# Substitutions in a minibinder against Fibrobacter phosphoglycerate mutase

The starting design is a 93-residue helical minibinder that lays its first helix across strands and adjoining loops of phosphoglycerate mutase from Fibrobacter sp. All structures and changes in binding described here come from computation, not experiment.

Target sequence: MTTFVLVRHGHCDPVGKYIAGRKSGIKLSETGKKQVRKLVSRFNEIKIEAIYSSPLERAIETASPLAENKRLKVNVVEELLEIDYGNWTGKSFEELSAEPLWRLYNTYRGRVRIPGGEMIPEVVSRMSALIEKLRRIYQGTVVLVSHGDPIKSAIAHYIGVPLDFIMRLDVQPSSVSILSIDDYEARLMTLNNTGWDSRQNHIKNSPIPERAP

Starting design: DDAEERLLQRLKVKINQFLLRLAFGNDDDDDDDDDARRRRHRAMRRFVRQAYRYFANRFSNSEIRRILSEMLAAADNGDYDTVLRLMKRLQDL

On binder helix 1, Phe24 sits among target Leu39, Arg42, Phe43, Val176, Ile178 and Asn193, while Leu20 meets target Val5, Ile46 and Ile178. Binder Asn16 hydrogen-bonds to target Thr141 and the Lys47 backbone, and binder Gln17 to target Thr3. An aspartate-rich loop follows the helix, and Asp92 on binder helix 4 forms a salt bridge with target Lys47.

Each step modifies the parent, meaning the best design so far. Substitutions are always in the binder.

## Step 1: leucine 19 to proline, phenylalanine 24 to leucine, aspartate 31 to tyrosine

This combination is predicted to be severely damaging, and the parent is kept. No reliable bound arrangement emerges, so explanations are inferences from the old contacts. Proline may distort helix 1 where Leu19 rests against target Glu45, and leucine offers less surface than Phe24 to the largely hydrophobic pocket. Asp31, in the loop, has no stable contact to lose.

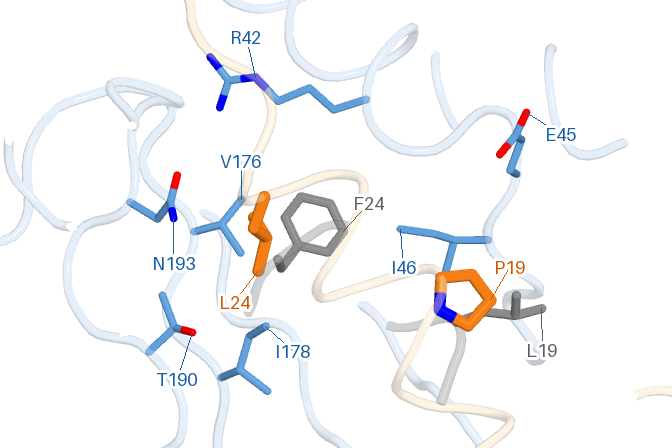
Phenylalanine 24 to leucine and leucine 19 to proline near target Arg42, Glu45 and Val176, with old side chains gray, new ones orange and target residues blue. The close-ups each come from a single predicted structure, whose polar contacts are dashed; the discussion ignores those that don't recur across predictions.

## Step 2: glutamine 9 to valine, valine 13 to asparagine, phenylalanine 24 to isoleucine

The variant ranks lower in silico and is dropped. Ile24 retains target Val176 and Asn193 but loses Leu39, Arg42, Phe43 and Ile178, suggesting that a short, branched side chain underfills the pocket. Earlier in helix 1, Val9 only grazes target Gln139, while Asn13 gains a hydrogen bond to that residue's backbone.

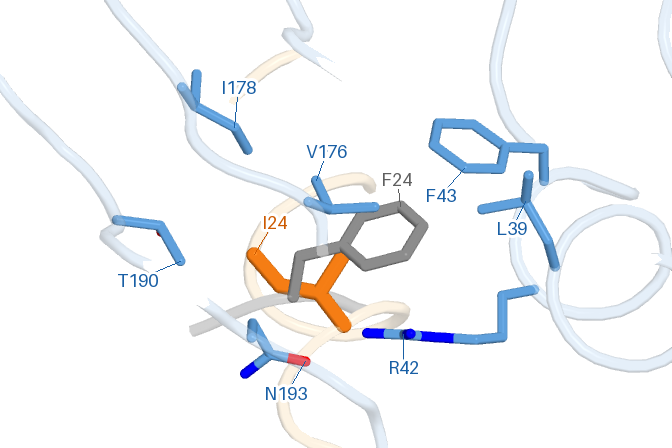
Phenylalanine 24 to isoleucine among target Leu39, Phe43, Val176 and Ile178.

## Step 3: leucine 19 to glutamine, phenylalanine 24 to glutamate, aspartate 30 to tryptophan

Predicted affinity is far lower, leaving the parent in place. The complex cannot be modelled with confidence. Burying a carboxylate where Phe24 meets hydrophobic target side chains is probably costly, and Gln19 makes the helix face more polar still. Loop residue Asp30 has no lasting target contact in the parent.

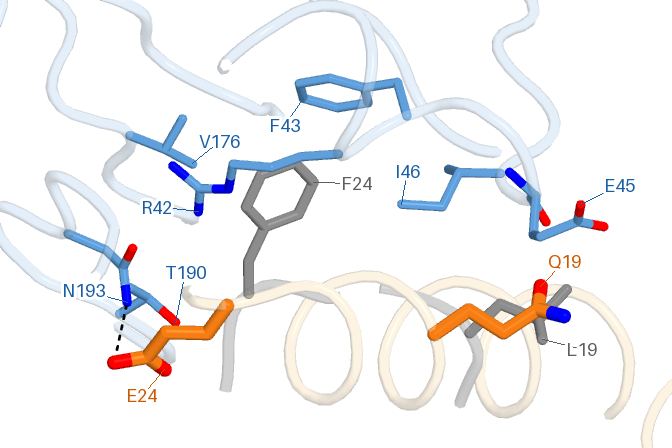
Phenylalanine 24 to glutamate and leucine 19 to glutamine beside target Phe43, Glu45 and Ile46.

## Step 4: valine 13 to asparagine, aspartate 31 to proline, glutamine 91 to leucine

Together these substitutions are predicted to be advantageous, and all are carried into the new parent. Where Val13 only brushes the target, the Asn13 amide hydrogen-bonds to the backbone of target Gln139. On helix 4, Leu91 turns a marginal contact into packing against target Lys47, whose long aliphatic stem can suit a nonpolar neighbor.

Pro31 makes no consistent contact, but binder Asp30 now meets target Trp196, and binder Lys88 pairs with target Glu45. No single substitution can take the credit.

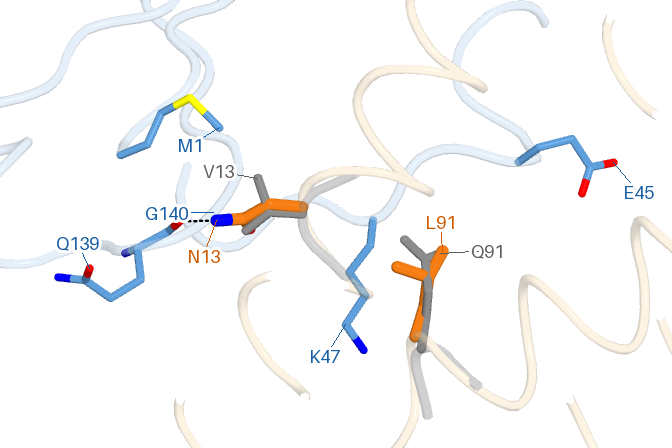
Valine 13 to asparagine and glutamine 91 to leucine with target Met1, Glu45, Lys47 and Gln139.

## Step 5: glutamine 9 to asparagine, glutamine 17 to histidine, phenylalanine 24 to leucine

The design underperforms the parent by a wide margin in silico and is discarded. Its placement on the target is uncertain. Leucine again replaces the pocket-filling ring, and a rigid histidine may not reproduce the hydrogen bonds from Gln17 to target Thr3 and Ser180. Asn9 also has less reach toward target Gln139.

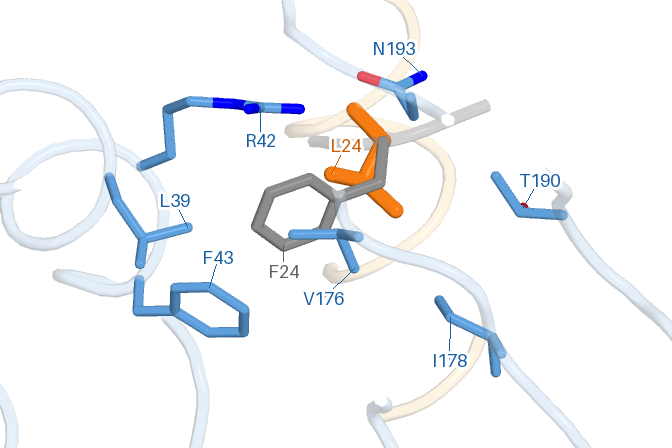
Phenylalanine 24 to leucine with target Leu39, Arg42, Phe43 and Ile178.

## Step 6: glutamine 17 to glutamate, arginine 21 to methionine, aspartate 28 to leucine

These changes are predicted to be tolerated, with about the same ranking, and the parent stays. Glu17 holds on to target Ser180 and Met189 but not Thr3 or Met1. Met21 gives up the arginine's contact with target Met189, and Leu28 loses the loop's Asp28 salt bridge to target Arg199. New hydrogen bonds from binder Asn26 to target Asn193 and the Leu191 backbone may compensate.

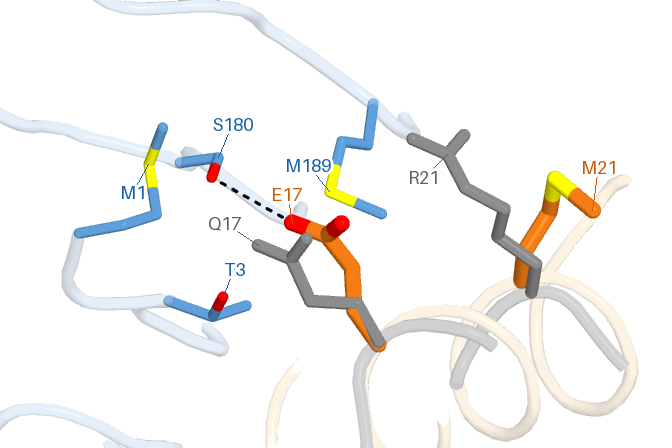
Glutamine 17 to glutamate and arginine 21 to methionine near target Thr3, Ser180 and Met189.

## Step 7: asparagine 16 to histidine, leucine 19 to proline, phenylalanine 24 to tyrosine

The set is predicted to be very harmful and is not retained. No dependable complex is obtained. Histidine puts at risk the Asn16 hydrogen bonds to target Lys47 and Thr141, proline removes a backbone hydrogen-bond donor within helix 1, and tyrosine adds a hydroxyl to the enclosed ring. Any of these could contribute.

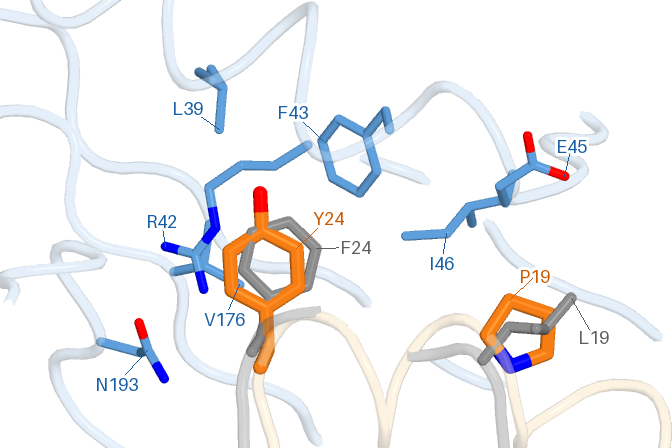
Phenylalanine 24 to tyrosine and leucine 19 to proline beside target Phe43, Glu45 and Val176.

## Step 8: glutamine 17 to isoleucine, arginine 21 to tyrosine, phenylalanine 24 to tyrosine

This variant ranks far below the parent in silico and is set aside. Its binding position is unresolved, this time without any new proline in the helix. The Ile17 side chain cannot hydrogen-bond to target Thr3 or Ser180, and Tyr21 replaces a flexible arginine lying against target Met189. Tyr24, shared with step 7, is a plausible liability.

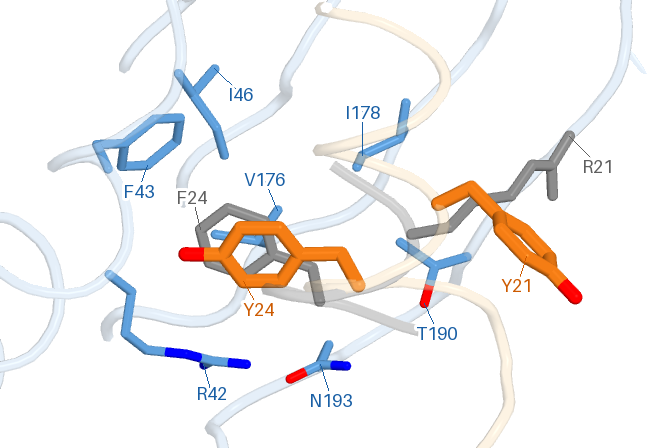
Phenylalanine 24 to tyrosine and arginine 21 to tyrosine, shown with target Phe43, Ile178 and Thr190.

## Step 9: alanine 23 to phenylalanine, phenylalanine 24 to tyrosine, aspartate 29 to threonine

Predicted affinity falls sharply, so the parent is unchanged. Tyr24 hydrogen-bonds to the backbone of target Arg42 but loses packing with Leu39, Ile178 and Asn193, suggesting that accommodating the hydroxyl shifts the ring. Phe23 keeps its backbone hydrogen bond to target Arg42 and adds contact with Glu45. In the loop, Thr29 remains marginal to target Trp196, and binder Asp28 loses its salt bridge to target Arg199.

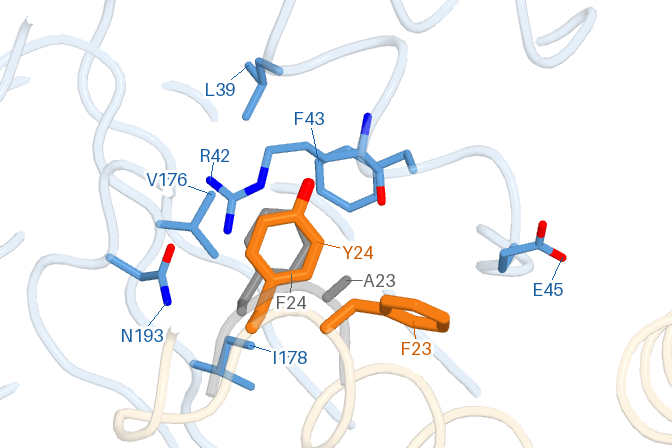
Phenylalanine 24 to tyrosine and alanine 23 to phenylalanine near target Leu39, Arg42, Glu45 and Ile178.

## Step 10: aspartate 29 to glutamate, methionine 87 to phenylalanine, lysine 88 to arginine

The variant outperforms the parent in silico and replaces it, carrying all three substitutions forward. Arg88 preserves the helix 4 salt bridge to target Glu45, and its guanidinium group may pair more favorably with the carboxylate. Glu29 still only skims target Trp196, and neither Met87 nor Phe87 engages the target consistently. Binder Asp27 gains contact with target Gly195, but the contacts do not clearly explain the improvement.

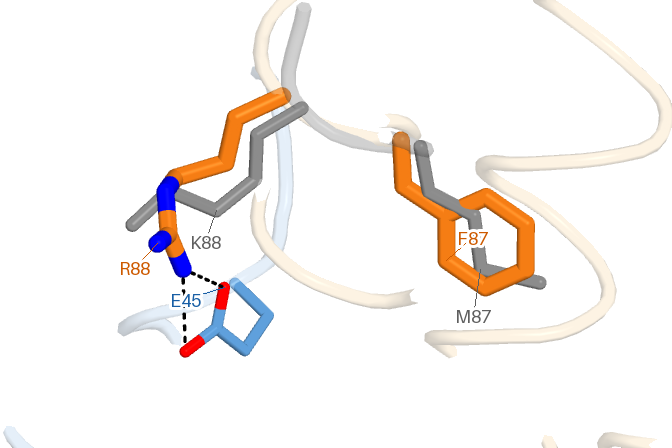
Lysine 88 to arginine and methionine 87 to phenylalanine with target Glu45.

## Step 11: phenylalanine 24 to valine, arginine 88 to methionine, leucine 91 to isoleucine

These substitutions are predicted to be highly damaging and are rejected. Val24 lies against target Thr190 and Asn193, abandoning the pocket's hydrophobic residues. Uncharged Met88 cannot form the salt bridge with target Glu45, whereas Ile91 maintains contact with target Lys47. Lost pocket filling and lost charge pairing probably both count.

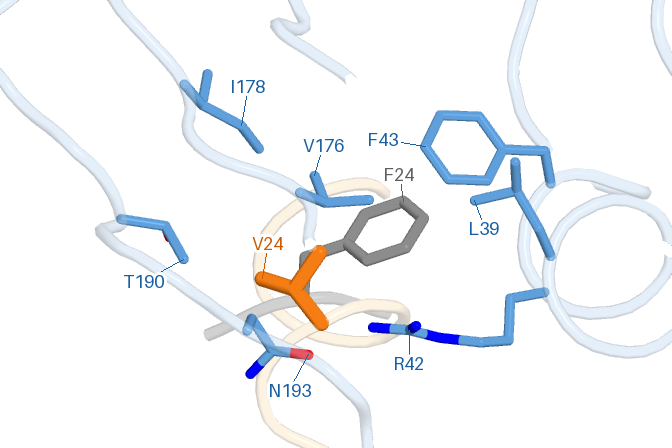
Phenylalanine 24 to valine with target Phe43, Val176, Thr190 and Asn193.

## Step 12: aspartate 27 to asparagine, aspartate 28 to glutamine, arginine 88 to tyrosine

Predicted affinity is lower, and the parent stands. In the parent's loop, both aspartates form salt bridges with target Arg199, and Asp27 also meets target Asn193 and Gly195 and hydrogen-bonds to the Thr194 backbone. Asn27 keeps none of this, and Gln28 contacts only Gly195, suggesting that negative charge helps hold the loop.

Tyr88 trades the salt bridge with target Glu45 for packing and a hydrogen bond to its backbone. Binder Asn13 and Asn16 also lose their hydrogen bonds to the target backbone.

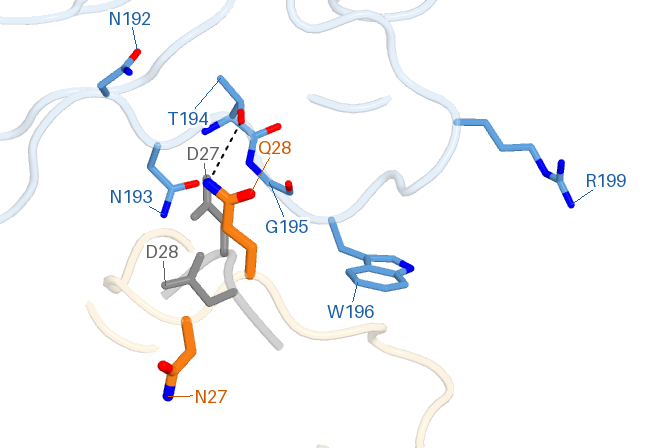
Aspartate 27 to asparagine and aspartate 28 to glutamine near target Asn193, Gly195 and Arg199.

## Step 13: arginine 21 to tyrosine, aspartate 27 to isoleucine, leucine 91 to lysine

The combination is predicted to be harmful and is not adopted. Tyr21 loses target Met189, and nonpolar Ile27 makes none of the aspartate's contacts, consistent with a need for an acid there. Lys91 stays against target Lys47 and hydrogen-bonds to the Glu45 backbone, but binder Asp92 loses its salt bridge with Lys47, perhaps because of the added positive charge.

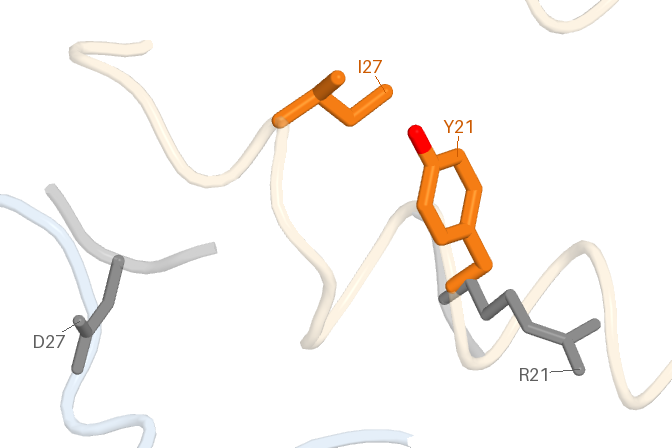
Aspartate 27 to isoleucine and arginine 21 to tyrosine, with the old binder superimposed on the new pose and no target residue near enough to draw.

## Step 14: glutamine 9 to histidine, aspartate 28 to histidine, glutamate 29 to lysine

The design ranks lower in silico, so the parent is retained. His9 preserves contact with target Gln139. His28 forfeits the salt bridge to target Arg199, and Lys29 remains peripheral. Because step 6 tolerates loss of that bridge, a likelier cause is wider disturbance of the less acidic loop: binder Asp27 lets go of target Asn193, Thr194 and Gly195.

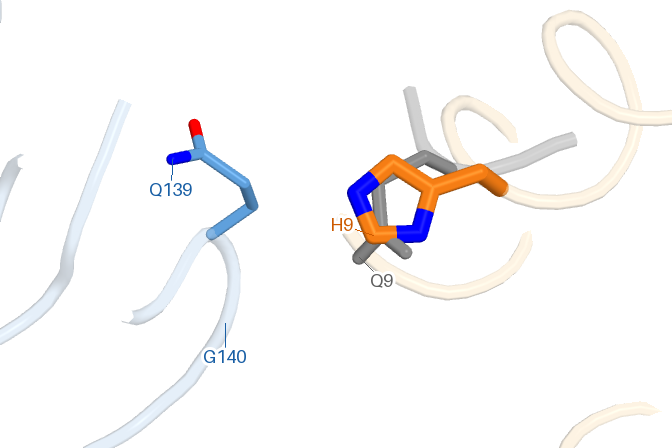
Glutamine 9 to histidine beside target Gln139 and Gly140.

## Step 15: glutamine 9 to glycine, phenylalanine 24 to tyrosine, leucine 84 to histidine

The variant greatly underperforms in silico and is not kept. Tyr24 hydrogen-bonds to the backbone of target Leu39 but again loses packing with Leu39 and Ile178. Gly9 loses target Gln139 and may weaken helix 1. On helix 4, His84 hydrogen-bonds to target Glu45, which Leu84 scarcely reaches. The loop also rearranges, with binder Asp28 gaining target Arg42 as Asp27 loses target Asn193, Thr194 and Gly195.

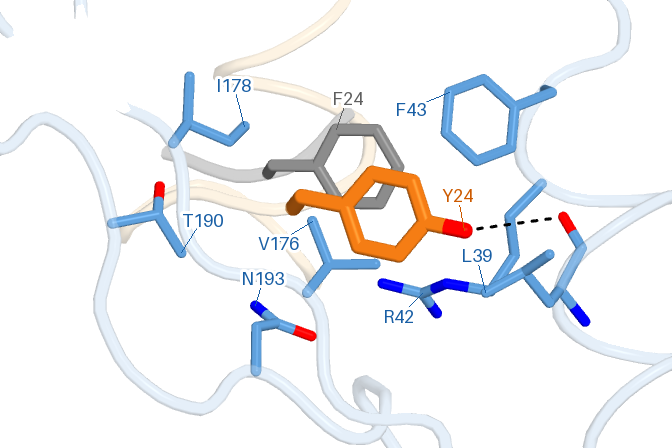
Phenylalanine 24 to tyrosine among target Leu39, Phe43, Val176 and Ile178.

## The resulting design

The best design is the step 10 variant, which has a confidently modelled interface and higher predicted affinity than the start. It carries Asn13, Glu29, Pro31, Phe87, Arg88 and Leu91.

Final design: DDAEERLLQRLKNKINQFLLRLAFGNDDEDPDDDDARRRRHRAMRRFVRQAYRYFANRFSNSEIRRILSEMLAAADNGDYDTVLRLFRRLLDL

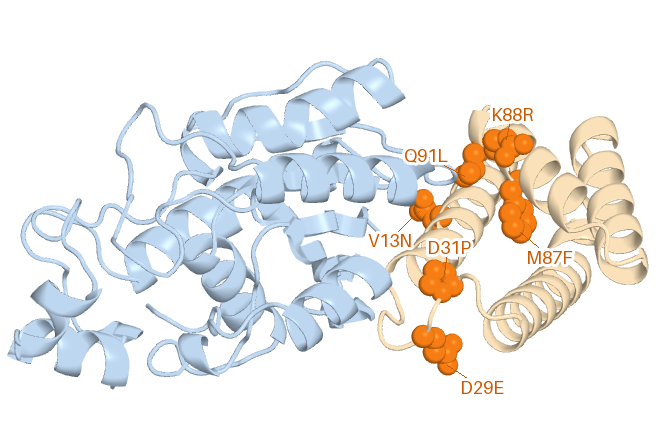
The whole final complex, with the target pale blue, the binder pale orange and side chains that differ from the start as orange spheres.

## What the predictions favor

The predictions favor phenylalanine at binder position 24, filling the pocket lined by target Leu39, Phe43, Val176 and Ile178. Every variant with leucine, isoleucine, valine, glutamate or tyrosine there ranks lower, although each carries other substitutions. Neighboring Leu20 extends the hydrophobic contact but is never varied.

Around this core, the favored design has hydrogen-bonding amides at binder positions 13, 16 and 17, facing target Gln139, Lys47, Thr141, Thr3 and Ser180. Glutamate at 17 appears tolerable. The loop does best with aspartate at 27, reaching target Thr194 and Arg199, while Asp28 seems more replaceable. Helix 4 is best served by a positive side chain at 88 for target Glu45, with leucine at 91 and aspartate at 92 for target Lys47.

The predictions argue against proline within helix 1, stripping negative charge from the loop, and any smaller or more polar replacement for the Phe24 ring.